# Substitutions in a minibinder for a Vibrionales universal stress protein

The starting design is a 65-residue minibinder that lies along a strand of its target, a universal stress protein from Vibrionales.

Target sequence: MKYKHILVALDLSKESYILIDRAVSIAELTNAKVSFIHVDGTHGEIYPELVDIKSEPERKPLNEPSNTWLAEFQQYTDFPIESFWVGTGDLSNKVSMVVAENGIELIVCGHHHDFLSNIISYSRPLIQHSPIDILVVPLTS

Starting design: GSVTVIERDGESSLEFIRRLAQAVRENTKNDESDFVFRFRTAPDKNGKLRLVVTIRFIESALDLH

Co-folded model of the target and the binder:
Amino acid sequence: MKYKHILVALDLSKESYILIDRAVSIAELTNAKVSFIHVDGTHGEIYPELVDIKSEPERKPLNEPSNTWLAEFQQYTDFPIESFWVGTGDLSNKVSMVVAENGIELIVCGHHHDFLSNIISYSRPLIQHSPIDILVVPLTS
Amino acid sequence: GSVTVIERDGESSLEFIRRLAQAVRENTKNDESDFVFRFRTAPDKNGKLRLVVTIRFIESALDLH
């Protein structure tokens, strides 16, 4: 399968580096673009839109410890990162918006059962014309 | 290897998710393999679109080719 654009769903933890490495390995083999997304659900929905912190690097959409993680993820890889969307609220809703607007064909995520449940709930409108792949990477030792 | 799971008549999303999780559990050794869900729709014998999920168990990034 040849992907054009891969989305990595990051948690703010060091395990997310594994997700980035997997996505970059696939992108190198398929000449795909790679983008990141992080949605902070722990504080509820603070604002309705996603911020692309690659295009607006002076924006700090989350608290200081969280924005430090976001900066570290941006610097982790030499592979070009197309966009880094950051938001609050419902992860599956925000991911679905990005997928629809950007032609995402592969989502890379960790072992996160709520993410999969939400993707299944929104999957029918998104896949009417194109399938979507979700690579689940086990992150426990 | 791969396994395909197809939505059933009257099945809730939670019931479908449980069958997907069961399929993963039955086909992975000690939960250590990456796996890919491919989500698509396909018509059944009556023409009704059903959610179809193929689960592919991945040994390396090359297996995605």

The binder's second strand pairs with the target through backbone hydrogen bonds, from Phe35, Phe37 and Phe39 to target Val136, Ile134 and Ile132, respectively. The binder's first helix rests against target Ser117 and Ile120, and its C-terminal tail reaches target Ile26 and Leu29. Salt bridges join binder Glu7 to target Arg124 and binder Asp34 to target Arg22.

Every structure and binding outcome here comes from computational prediction, with nothing measured. Each variant is compared with the template, the best design up to that point.

## 1. I17S

With I17S, the design is predicted to bind more tightly. Ile17, in the binder's first helix, lies against target Ser117 and Ile120. Serine hydrogen-bonds to the backbone of both, and neighbouring binder residues also engage: Ser13 meets target Ile120 and bonds to Arg124, while Ala21 reaches target Leu116. The small polar side chain probably lets the helix settle closer, outweighing some contacts lost by the second strand. This variant becomes the template.

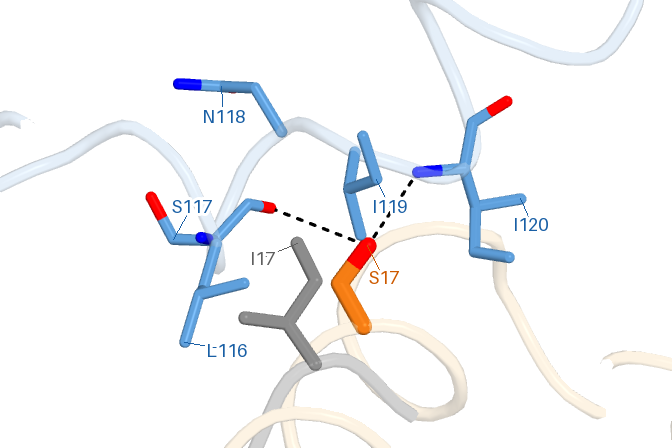
I17S beside target Leu116, Ser117 and Ile120, with the old side chain gray, the new one orange and target residues blue. Only one of the repeated predictions is pictured each time, with dashes for its possible hydrogen bonds; only those that persist from model to model count as bonds in the text.

## 2. S17F + F39M

S17F + F39M leaves predicted affinity about the same. Binder Phe17 gives up serine's hydrogen bonds but covers target Leu116, Ser117 and Ile120. In the second strand, Met39 keeps most of phenylalanine's contacts, losing target Ile119. Nonpolar contact may compensate for the lost bonds, although the two substitutions cannot be judged separately here. Neither is kept.

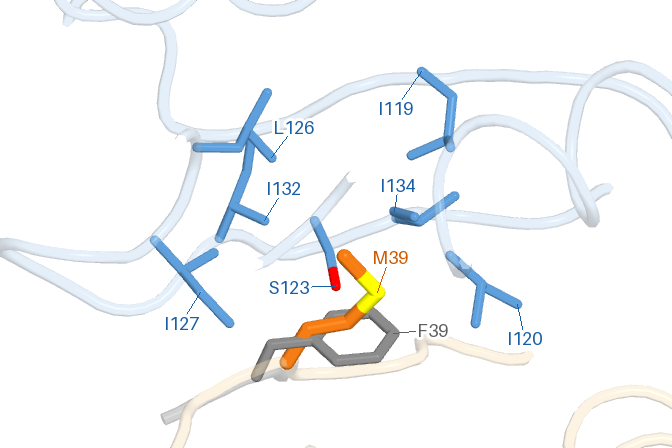
F39M among target Ile119, Ser123, Ile127, Ile132 and Ile134.

## 3. A61V + L64M

The variant A61V + L64M comes out ahead in the prediction. In the binder's tail, Ala61 only grazes target Ser25, Ile26 and Leu29, whereas valine sits firmly against them. Leu64 contacts target Ile26, and the longer methionine also reaches Tyr3 and Leu106. Fuller coverage of this largely nonpolar patch is a likely explanation, with the credit belonging to the pair. Both enter the template.

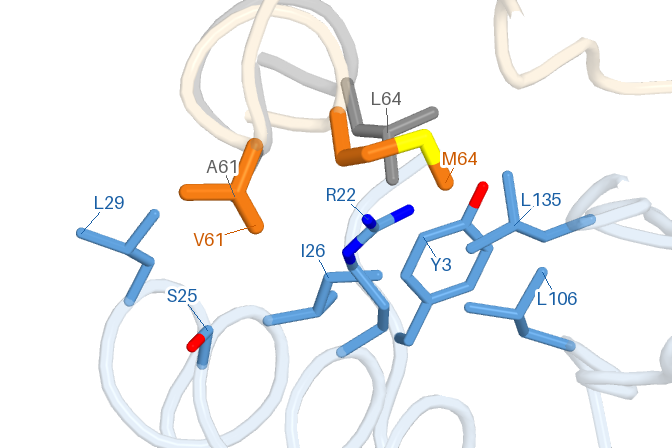
A61V + L64M with target Tyr3, Ser25, Ile26, Leu29 and Leu106.

## 4. L62V

Predicted affinity hardly moves with L62V. Leu62 in the binder's tail leans on target Leu29, which the shorter valine scarcely reaches. That contact seems to matter little, perhaps because binder Val61 and His65 also cover it. The template keeps leucine.

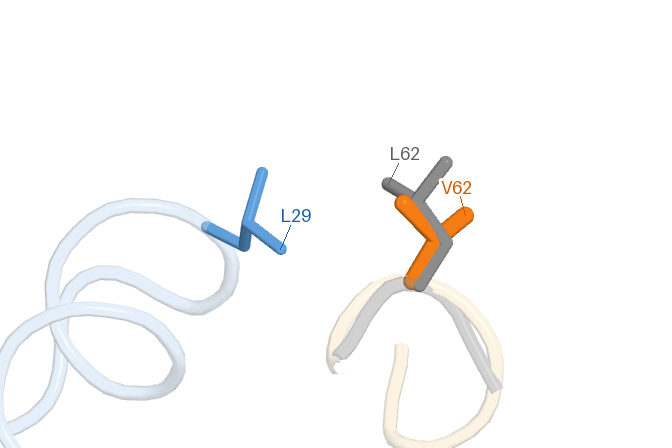
L62V next to target Leu29.

## 5. D31P

D31P increases predicted affinity. Aspartate and proline at this binder loop position both make only glancing contact with target Pro138, so the contacts do not explain the gain. Proline restricts the backbone and might steady the loop leading into the second strand. It is carried forward.

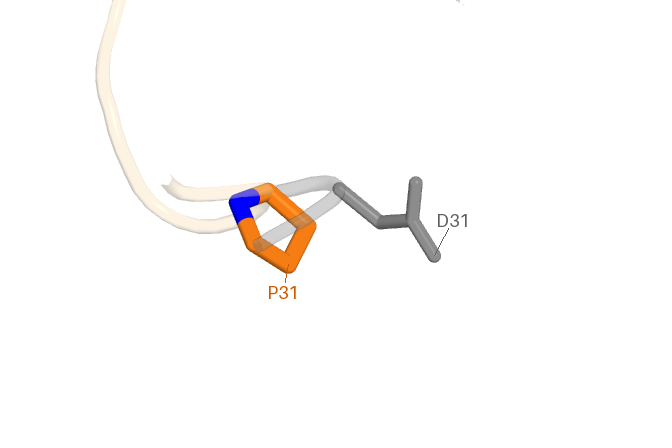
D31P, with no target residue close enough to be drawn.

## 6. F35L + M64L

Together, F35L + M64L give a design predicted to bind more weakly. Leu35 preserves the binder strand's backbone bond to target Val136 but loses the ring's contacts with Leu116 and Val136. Returning binder position 64 to leucine gives up target Tyr3 and Leu106. Either loss of nonpolar contact could be responsible, and the template is unchanged.

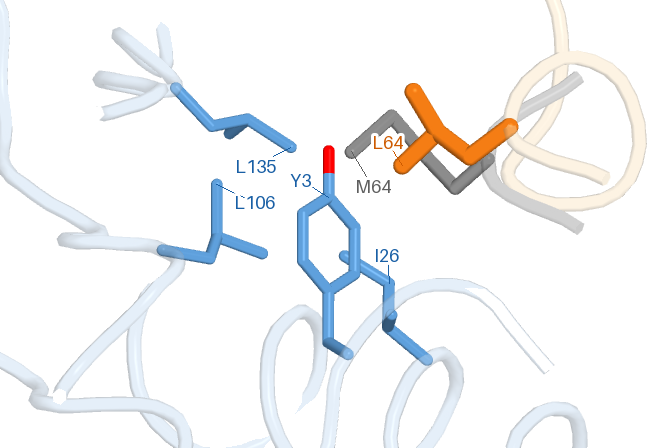
M64L near target Tyr3, Ile26, Leu106 and Leu135.

## 7. V36L

Predicted affinity decreases sharply with V36L. Val36, in the binder's pairing strand, touches target Asp133 and Leu135. Leucine keeps both and adds Met1, while the binder's helix loses some of its hold on target Ser117, Ile120 and Arg124. Valine's β-branched shape suits a strand, and the larger leucine may disturb how the binder sits despite its extra contact. Valine stays.

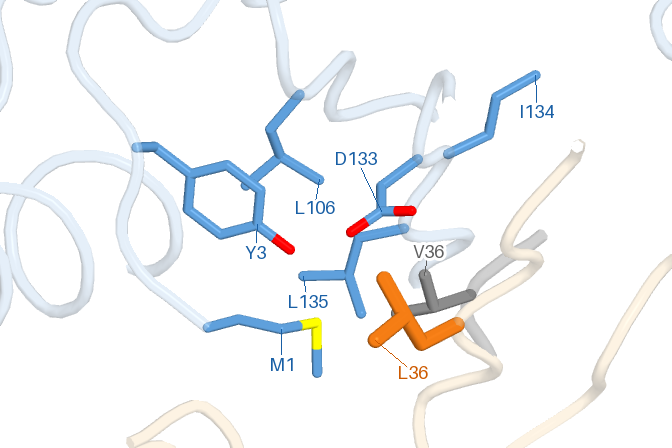
V36L with target Met1, Asp133 and Leu135.

## 8. F39L

F39L comes out level with the template in the prediction. Leucine retains the binder strand's backbone bond to target Ile132 and its contacts with Ile132 and Ile134, but no longer reaches Ile119, Ser123 or Ile127. The ring's reach to these helical target residues therefore appears dispensable. The substitution is not adopted.

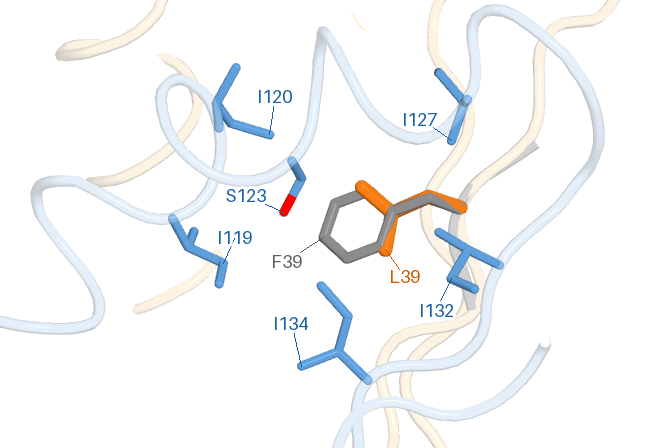
F39L among target Ile119, Ser123, Ile127, Ile132 and Ile134.

## 9. L51F

The L51F variant is predicted to bind about as tightly as the template. Leu51, in the binder's third strand, lies against target Ile120, Arg124 and Ile127. Phenylalanine covers the same residues and adds Ser123. Both hydrophobic side chains seem to fill the space adequately, and leucine remains.

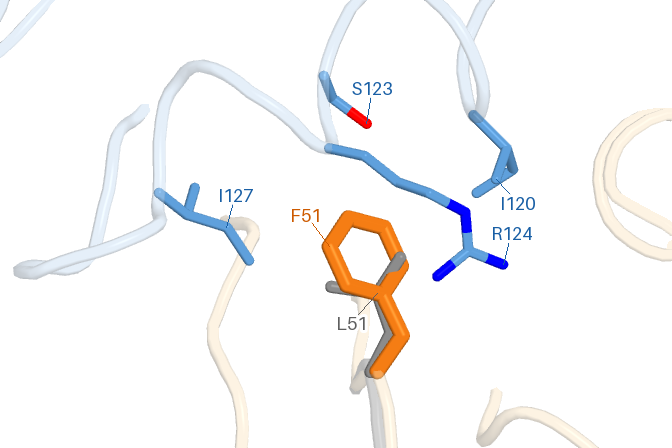
L51F facing target Ile120, Ser123, Arg124 and Ile127.

## 10. D34F

D34F comes out far behind in the prediction. Asp34, in the loop before the binder's second strand, forms a salt bridge with target Arg22 and touches Leu135 and Val137. Phenylalanine contacts target Arg22, Val137 and Pro138 but cannot pair with the positive charge. Binder Val61 also trades target Ser25 and Leu29 for Arg22. The lost salt bridge and disturbed tail plausibly explain the drop, and aspartate is retained.

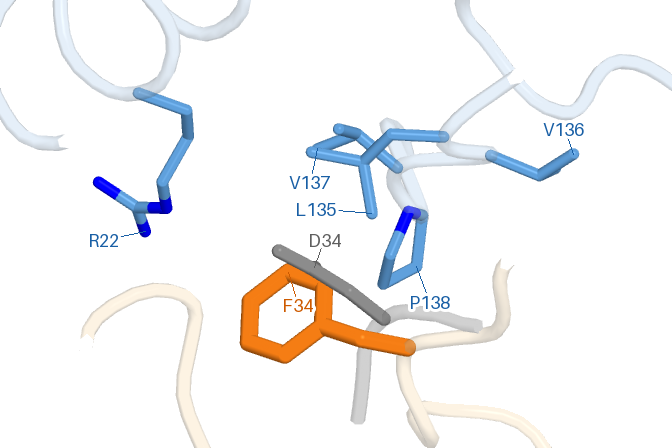
D34F beside target Arg22, Leu135, Val137 and Pro138.

## 11. F35L + V36L

With F35L + V36L, the design is predicted to bind much more weakly. The binder takes a different pose: these strand positions leave target Asp133, Leu135 and Val136, with Leu35 now bonding through its backbone to target Thr88 and Leu36 touching target Trp85. This suggests that the altered strand fits its original site poorly. V36L is already very costly alone, so the share due to F35L is unclear. Neither is kept.

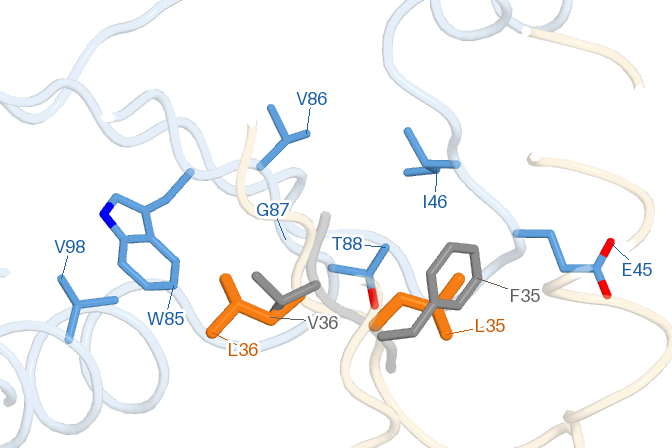
F35L + V36L near target Trp85 and Thr88, with the old binder laid onto the new pose.

## 12. P31W

P31W decreases predicted affinity. Where binder Pro31 only brushes target Pro138, tryptophan reaches His111 and Leu116. A poorer result despite added contact fits the idea that proline helps by shaping the loop, though this remains an inference. The template keeps proline.

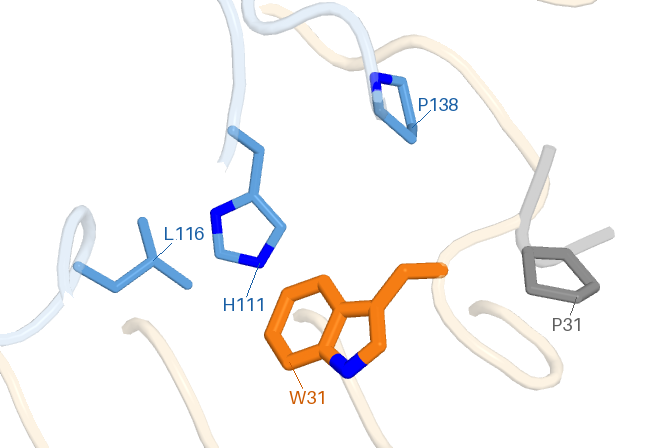
P31W with target His111, Leu116 and Pro138.

## 13. L51A

A large decrease in predicted affinity follows L51A. Alanine at this third-strand position loses leucine's contacts with target Ile120, Arg124 and Ile127. The pose shifts, binder Glu7 loses its salt bridge to target Arg124, and binder Ser13 and Phe16 leave target Ile120. Since phenylalanine is tolerated here, hydrophobic bulk seems necessary to hold the binder in place. Leucine stays.

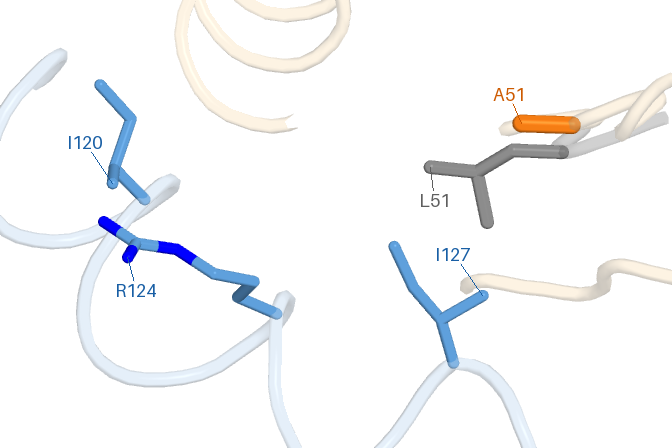
L51A opposite target Ile120, Arg124 and Ile127.

## 14. F37E

F37E makes little difference to predicted affinity. Glutamate keeps the binder strand's backbone bond to target Ile134 but loses the ring's contacts with Leu116, Ile119 and Val136. Binder Ser13 and Ser17 also lose their hydrogen bonds, while Arg38 gains target Met1 and Pro131, and Phe39 gains target Ile120. These gains may compensate, but the contacts do not clearly explain why a charge is tolerated beside this nonpolar surface. The template is unchanged.

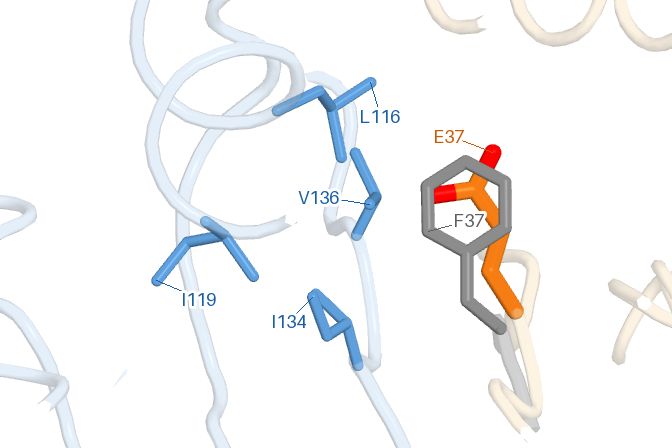
F37E near target Leu116, Ile119, Ile134 and Val136.

## 15. H65D

The prediction puts H65D on a par with the template. The binder's terminal histidine rests on target Leu29 and hydrogen-bonds to its backbone, whereas aspartate only skims Leu29 and Thr30. Chain ends are often mobile, which may make these contacts worth little. Histidine remains.

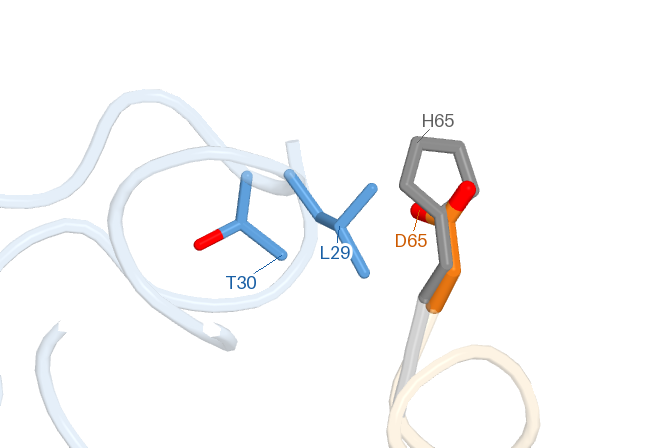
H65D beside target Leu29 and Thr30.

## 16. R56M

With R56M, predicted affinity is essentially unchanged. Neither arginine nor methionine at this position in the binder's third strand makes a consistent contact with the target, which probably explains why removing the charge has so little effect. The substitution is not carried forward.

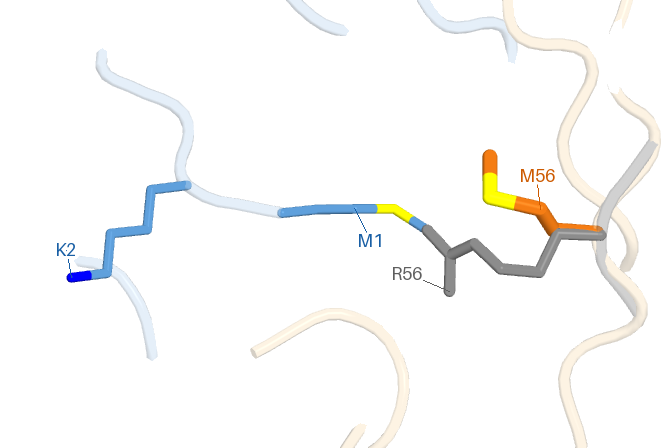
R56M with target Met1 and Lys2.

## 17. R38N

R38N is predicted to bind much like the template. Arg38, in the binder's pairing strand, forms a salt bridge with target Asp133, and asparagine replaces it with a hydrogen bond to the same residue. A neutral polar partner appears sufficient here. The template keeps arginine.

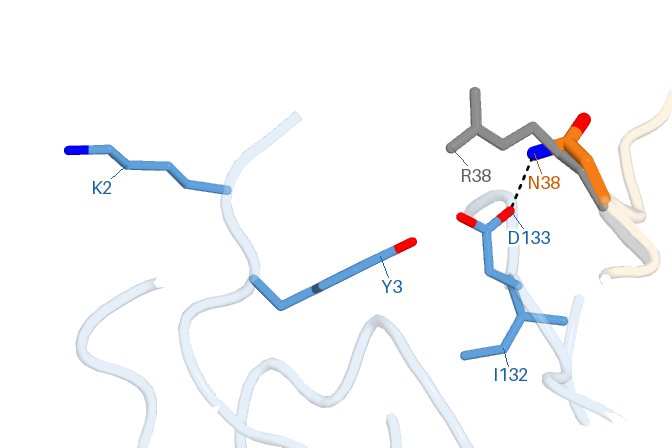
R38N near target Ile132 and Asp133.

## The best design and what the target wants

The best design carries I17S + D31P + A61V + L64M. It comes out far ahead of the starting design in the prediction, and its interface is modelled with confidence.

Final sequence: GSVTVIERDGESSLEFSRRLAQAVRENTKNPESDFVFRFRTAPDKNGKLRLVVTIRFIESVLDMH

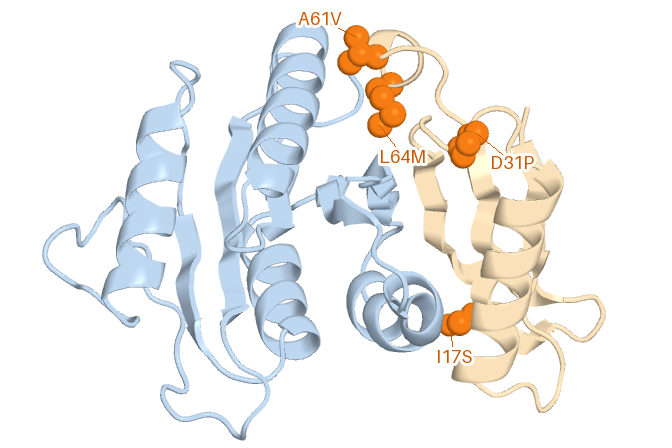
The whole final complex, with the target pale blue, the binder pale orange and side chains that differ from the start shown as orange spheres.

The predictions favor a binder whose positions 35, 37 and 39 pair through the backbone with the target strand from Ile132 to Val136. Around that pairing, they favor valine at binder position 36, aspartate at 34 facing target Arg22, and a large hydrophobic residue at 51, either leucine or phenylalanine, against target Ile120, Arg124 and Ile127.

Elsewhere in the binder, they prefer serine to isoleucine at 17, although phenylalanine there holds level when combined with F39M. Proline is preferred to aspartate or tryptophan at 31, and Val61 with Met64 suits the patch around target Ile26. The single substitutions tried at binder positions 37, 38, 39, 56, 62 and 65 change little, so a contact in the model does not always mark a required side chain.

The predictions argue most strongly against leucine at 36, alanine at 51 and phenylalanine in place of the acid at 34. They also disfavor tryptophan at 31 and replacing both Phe35 and Met64 with leucine.